# Changing a minibinder against a ricin B lectin domain

The target was a ricin B lectin domain-containing protein from Polyporaceae.

Target sequence: MSFEAGKTYQIINAKGGTVLDLSGGQDHSPITGYQWNGGANQKWTLEQSNDGLQLKNAATGLYIGVDGEPTNSAPVTASSQGQHWEIKPDHSDPSVFRIFLKGTQYCLDLSDHGNSNPGTPVTLWKKWEGGANQTWKFEEAA

Starting binder sequence: MLTFKEAEKKLEEKLEKFPDVEPAEVFFVYSVELFDKGLISPEVFLELVKKYYKKHPKAYAKGLKNQWEQYKEKTGSNITFEEFKKLLEE

Computed backbone of the complex, before any changes:
Amino acid sequence: MSFEAGKTYQIINAKGGTVLDLSGGQDHSPITGYQWNGGANQKWTLEQSNDGLQLKNAATGLYIGVDGEPTNSAPVTASSQGQHWEIKPDHSDPSVFRIFLKGTQYCLDLSDHGNSNPGTPVTLWKKWEGGANQTWKFEEAA
Amino acid sequence: MLTFKEAEKKLEEKLEKFPDVEPAEVFFVYSVELFDKGLISPEVFLELVKKYYKKHPKAYAKGLKNQWEQYKEKTGSNITFEEFKKLLEE
């Protein structure tokens, strides 16, 4: 799979099967896992800048960001400014990807070991081998 | 810092919270987290890893590489994985 700037994706947790979902419209609104329903709030447009990749919510125009310093359990939230990310394939299964905060070993992680319950927080967590709940499938969702 | 007993209690609470997740995964994710956050000493970390590994070696072997990597990062040690395993078997 190739990632192109301007394309819009659903982003599916490889373990829990839920998608990245933003149901709030404000800075600091939490990004959570939720069952796919096709809503624009579950669709993310890739934007390339000189500083790295950003992920823009199709419903709100807000970006994926992080509240505070990058640590395990740091909340992943909506941000008008956003953060910059690096998308890298998993070492063992190149069909799934980790989404790293650029320049760090912290990546998007569906908390509670990839719990599929709607509203499960997405947080940063340090990459660990075998962590399927911190790996994601990208499916074009136009 | 947490004592061994306090840390073990926190890990057992996580095991109870996630009964449908492999116990070894729950154990190494949260033991590594406690250690990464500076909440337990290297000595307590090693004692926890040793206790759970000896209890069910095949089951808990899965997380050992993650625990070894965190041990090296936090302590600055150049210990090899085989040397790390040897520490756990003493």

All structures and effects of sequence changes were inferred from computational predictions rather than measured.

## Round 1: D36->N

Binder D36, in helix 2, formed a salt bridge with target K126. With the neutral amide asparagine in its place, the design was predicted to bind worse. The variant could not be placed reliably on the target, so the lost charge was only a possible cause.

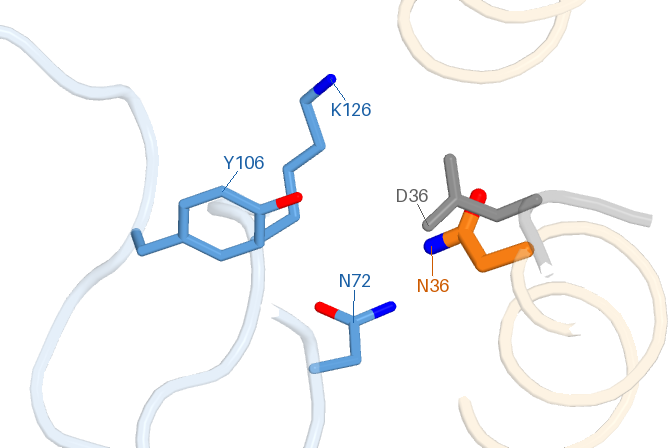
D36->N near target N72, Y106 and K126, with the old side chain gray, the new one orange and target residues blue. These views use one predicted model apiece and draw its polar contacts as dashes; the discussion ignores those that don't recur across predictions.

## Round 2: E73->Q

In helix 4, binder E73 also paired with target K126. The predicted effect of changing it to glutamine was negative, and the starting design remained the running best. Glutamine cannot form a salt bridge, but no dependable complex emerged to show whether that was the reason.

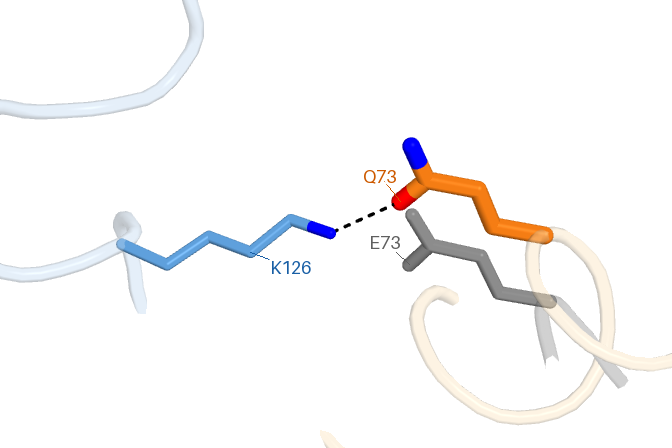
E73->Q beside target K126.

## Round 3: G63->Y

Tyrosine replaced binder G63, a helix 4 residue with no consistent target contact. The change was expected to enhance affinity and joined the running best.

Y63 rested against target W128, probably helping by covering more of its indole ring. Contacts also shifted elsewhere. Binder Y30 moved its hydrogen bond from target H113 to D112, and binder V32 met target W125. Binder V29 lost contact with target W128, and binder D36 lost its salt bridge to target K126.

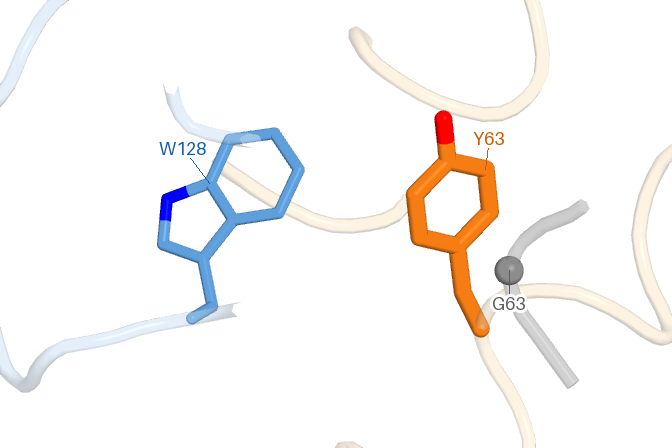
G63->Y beside target W128.

## Round 4: V26->L

Binder V26, in helix 2, only grazed target H113. Enlarging it to leucine was predicted to make binding far worse, so valine stayed. The binding geometry became uncertain. Perhaps there was no room for a longer side chain, though the contacts did not establish this.

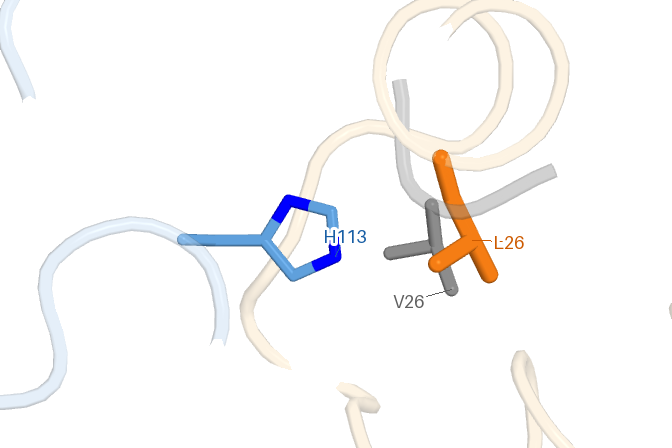
V26->L near target H113.

## Round 5: D36->T

Binder D36, now lying against target N72, was changed to threonine. The predicted effect was strongly negative, and the change was dropped. No trustworthy arrangement of the complex resulted. Threonine is neutral and branches close to the backbone, which tends to suit helices poorly, and either property might have contributed.

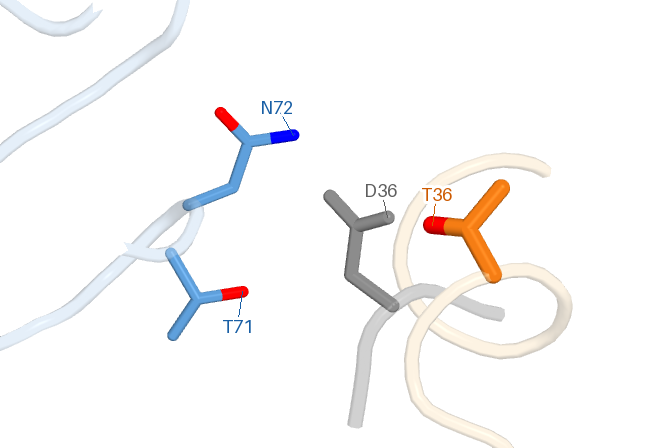
D36->T laid onto the earlier design's pose, near target T71 and N72.

## Round 6: Q67->L

Leucine replaced binder Q67 in helix 4, which had no lasting contact with the target. This was expected to reduce affinity and was not kept. L67 made no lasting contact either, but the hydrogen bond from binder Y30 to target D112 disappeared, suggesting an indirect effect.

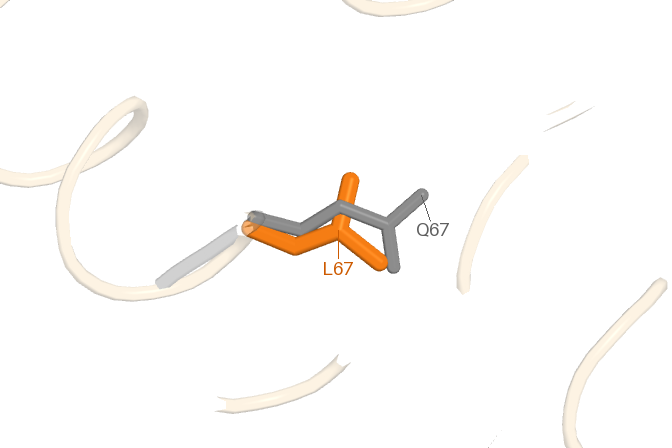
Q67->L with the old binder laid onto the new pose and no target residue close enough to draw.

## Round 7: K14->L and F18->V

Two binder changes came together: K14->L in helix 1 and F18->V in a loop. K14 had brushed target D112, while F18 had rested on target D112 and H113. The variant was predicted to bind much worse and was discarded. It had no reliable placement on the target. Losing a charge, a ring or both might have mattered, but this round could not separate them.

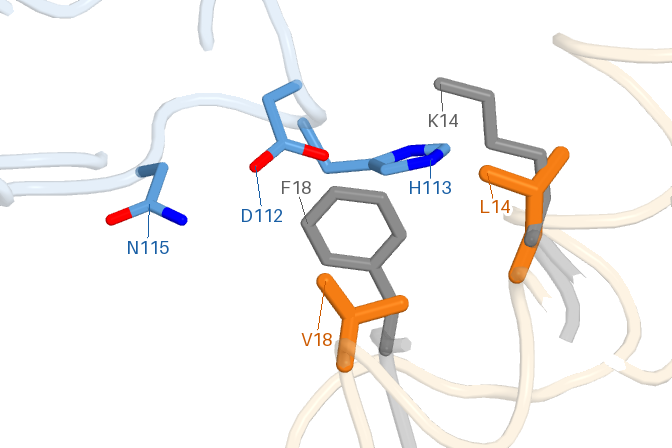
K14->L and F18->V near target D112, H113 and N115.

## Round 8: Y30->H

Binder Y30, in helix 2, hydrogen-bonded to target D112 and leaned on target H113. With histidine there, the design was predicted to bind better and became the running best. H30 gave up those contacts for a hydrogen bond to target H113. The smaller ring may have placed its polar atoms at a more comfortable distance from this target loop.

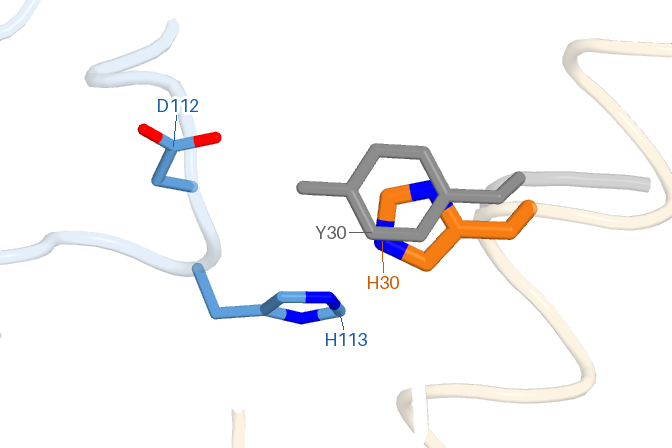
Y30->H beside target D112 and H113.

## Round 9: F18->V

Binder F18, still against target D112 and H113, was changed to valine on its own. The predicted effect was negative, so phenylalanine stayed. V18 reached target H113 but not D112, and binder E33 lost contact with target W125. The broad ring apparently spanned the target loop in a way valine could not.

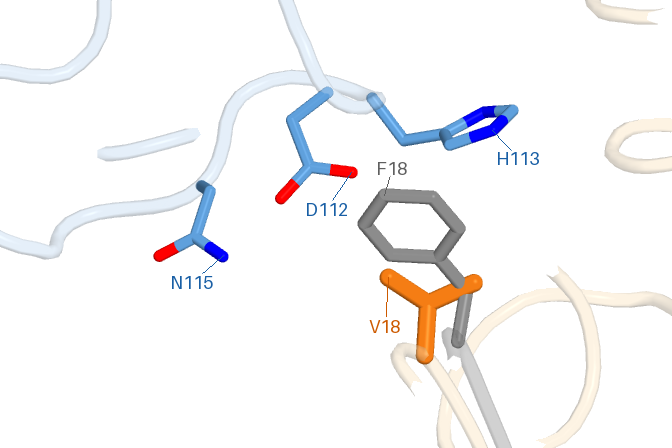
F18->V near target D112, H113 and N115.

## Round 10: D36->E

Binder D36, which touched target N72, was lengthened to glutamate with its charge intact. The change was expected to reduce affinity and was left out.

E36 still touched target N72 and made hydrogen bonds to target T71, N72 and Y106, as well as to the N72 backbone. These contacts did not explain the result. Possibly they failed to repay the cost of fixing a more flexible side chain in place and stripping away its water.

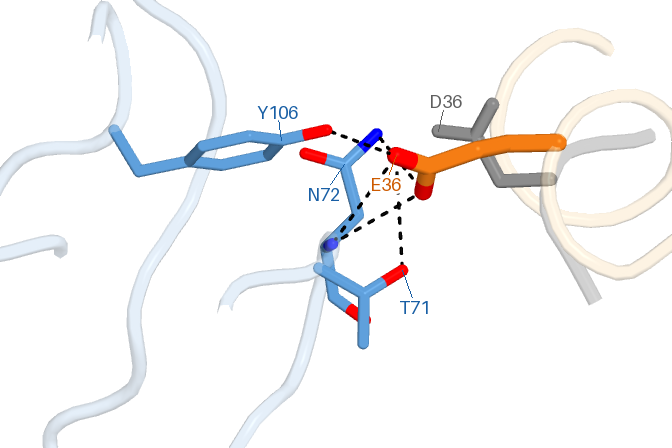
D36->E among target T71, N72 and Y106.

## Round 11: N66->D and Q70->N

This round combined N66->D and Q70->N in binder helix 4. N66 had made only glancing contact with target W128 and E129, as had Q70 with target N72 and K126. The predicted effect was positive, and both entered the running best.

D66 settled against target W128 and hydrogen-bonded to the backbone of target E129, while N70 hydrogen-bonded to target K126. Helix 4 was probably seated more firmly, though neither change could be credited alone.

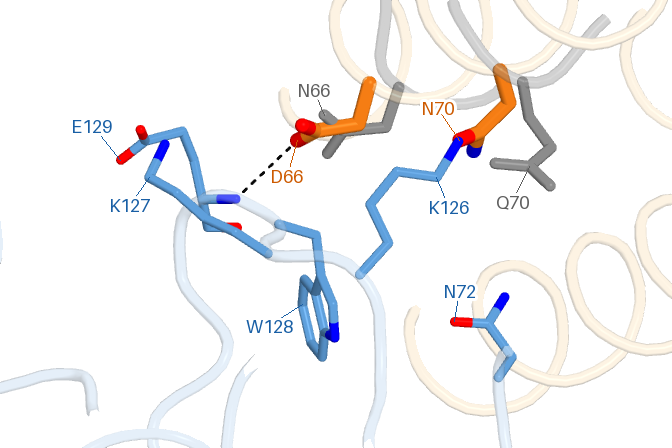
N66->D and Q70->N near target N72, K126, K127, W128 and E129.

## Round 12: F28->L

Binder F28, in helix 2, lay against target W128. The leucine variant was predicted to bind far worse and was set aside. L28 still touched that tryptophan, but binder D66 no longer did. Leucine is also hydrophobic, so the size or flat shape of the phenyl ring probably mattered.

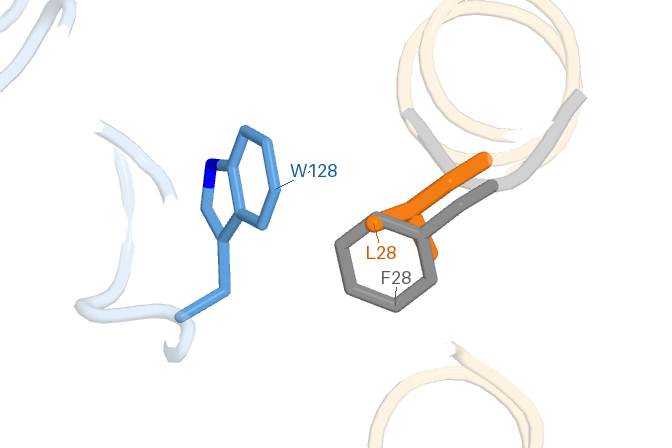
F28->L beside target W128.

## Round 13: V21->D

Aspartate replaced binder V21, a loop residue nestled against target H113. This was expected to reduce affinity sharply, and valine was retained. D21 formed a salt bridge with target K15, but neither it nor binder E25 packed against target H113 any longer. The new charge pair seemed a poor trade for enclosing the histidine.

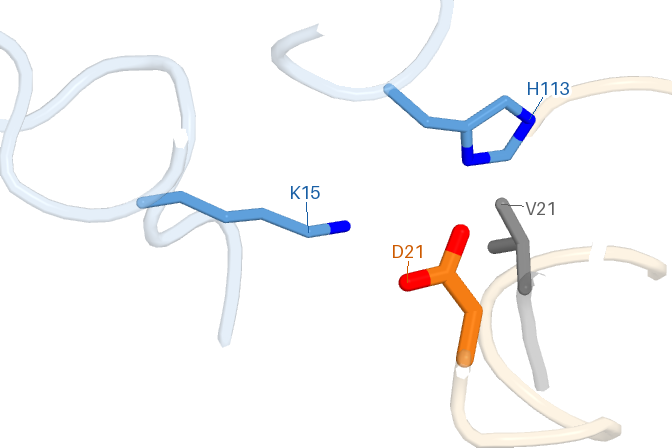
V21->D near target K15 and H113.

## Round 14: E47->K

Binder E47, in helix 3, had no persistent target contact, and lysine reversed its charge. Predicted binding was about the same, so the running best stood. K47 did not engage the target either, which likely explained the tolerance.

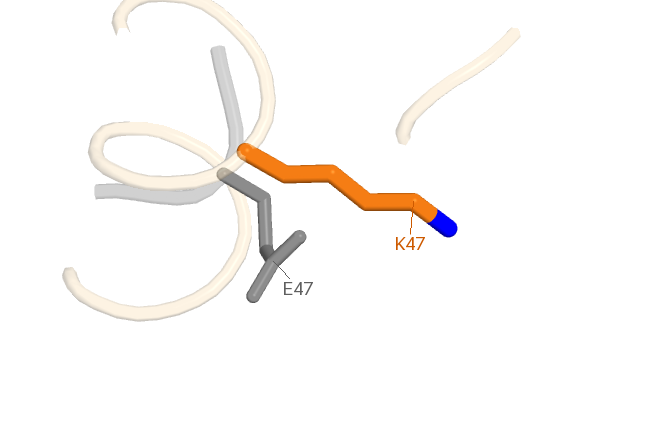
E47->K, with no target residue close enough to draw.

## Round 15: V29->K

Binder V29, in helix 2, sat among target H113, W125 and W128. Changing it to lysine had a strongly negative predicted effect, so valine remained.

K29 gained a salt bridge to target D109 and still touched target H113 and W125, but lost W128. Binder E25 also stopped packing against target H113. A long, charged side chain probably fitted badly between these aromatic rings.

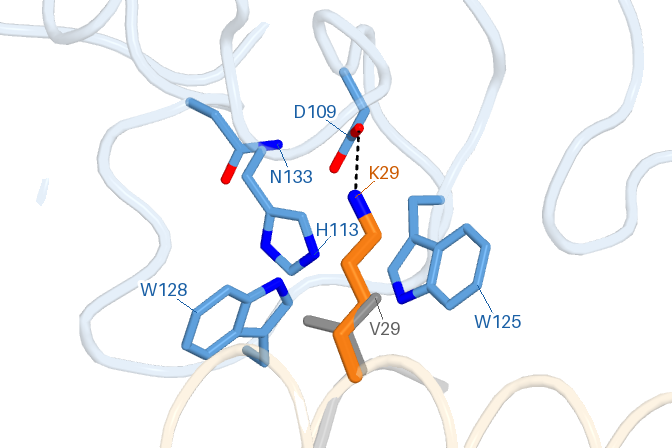
V29->K among target D109, H113, W125, W128 and N133.

## Round 16: F28->I

Binder F28, the neighbor of target W128, was next changed to isoleucine. The design was predicted to bind much worse and was not carried forward. I28 kept contact with the tryptophan, binder Y63 gained target G130, and binder D36 lost target N72. As with leucine, an aliphatic side chain seemed unable to stand in for the ring.

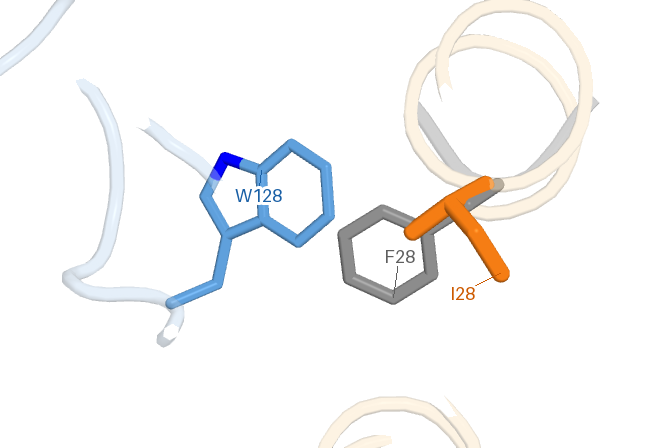
F28->I beside target W128.

## Round 17: E73->L

Leucine replaced binder E73, the salt-bridge partner of target K126. The predicted effect was roughly neutral, and glutamate stayed. L73 only skimmed target Y106 and K126, so the bridge appeared dispensable here. The contrast with E73->Q might have reflected leucine's liking for helices, or the hydrogen bond that binder N70 had since made to target K126.

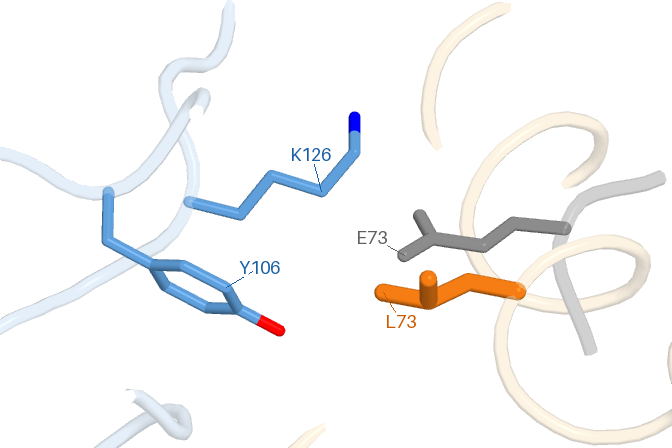
E73->L near target Y106 and K126.

## Round 18: V32->Y

Binder V32, in helix 2, touched target W125. Changing it to tyrosine was expected to enhance affinity, and the change was kept. Y32 preserved that contact and added a hydrogen bond to target N72. Tyrosine likely suited the site because its ring could cover the tryptophan while its hydroxyl reached a polar partner.

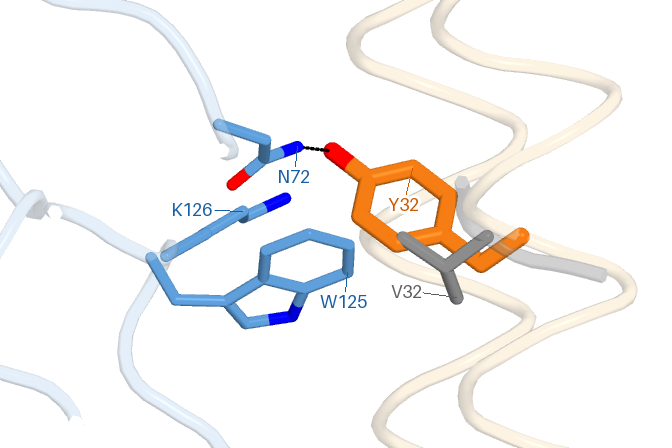
V32->Y near target N72, W125 and K126.

## What the predictions favored

The overall best design carried Y30->H, V32->Y, G63->Y, N66->D and Q70->N. It was predicted to bind far better than the start, with a confidently modelled interface.

Final binder sequence: MLTFKEAEKKLEEKLEKFPDVEPAEVFFVHSYELFDKGLISPEVFLELVKKYYKKHPKAYAKYLKDQWENYKEKTGSNITFEEFKKLLEE

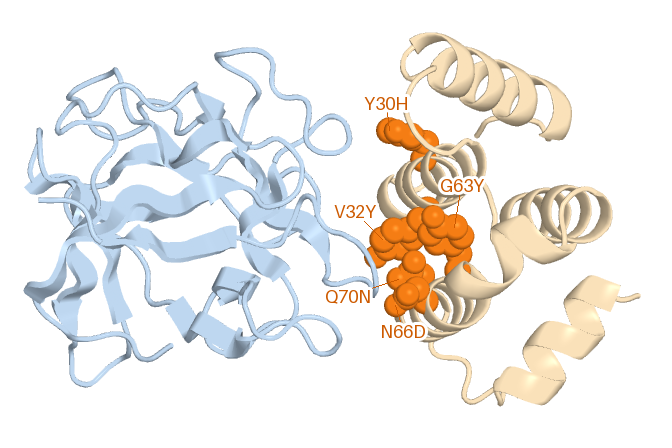
The final complex, with the target pale blue, the binder pale orange and side chains that differ from the start as orange spheres.

The predictions favored a binder that surrounded target H113, W125 and W128. Aromatic side chains suited the tryptophans, with binder F28 and Y63 on target W128 and binder Y32 beside E33 on target W125. The binder's compact, nonpolar V29 touched all three target rings. Target H113 was best served by the binder's large F18, nonpolar V21 and hydrogen-bonding H30. Binder E25 linked target K15, H113 and W128, although it was never varied.

Short polar side chains were favored around this core: binder D36 at target N72, and the jointly introduced D66 and N70 at the target's E129 backbone and K126. The binder's E73 salt bridge appeared optional once those were present.

The changes to avoid in the binder were aliphatic replacements for F18 or F28, charges at V21 or V29, leucine at V26 or Q67, glutamine at E73, and every tested replacement of D36. New salt bridges did not rescue predicted affinity when they came at the expense of packing around the target's rings.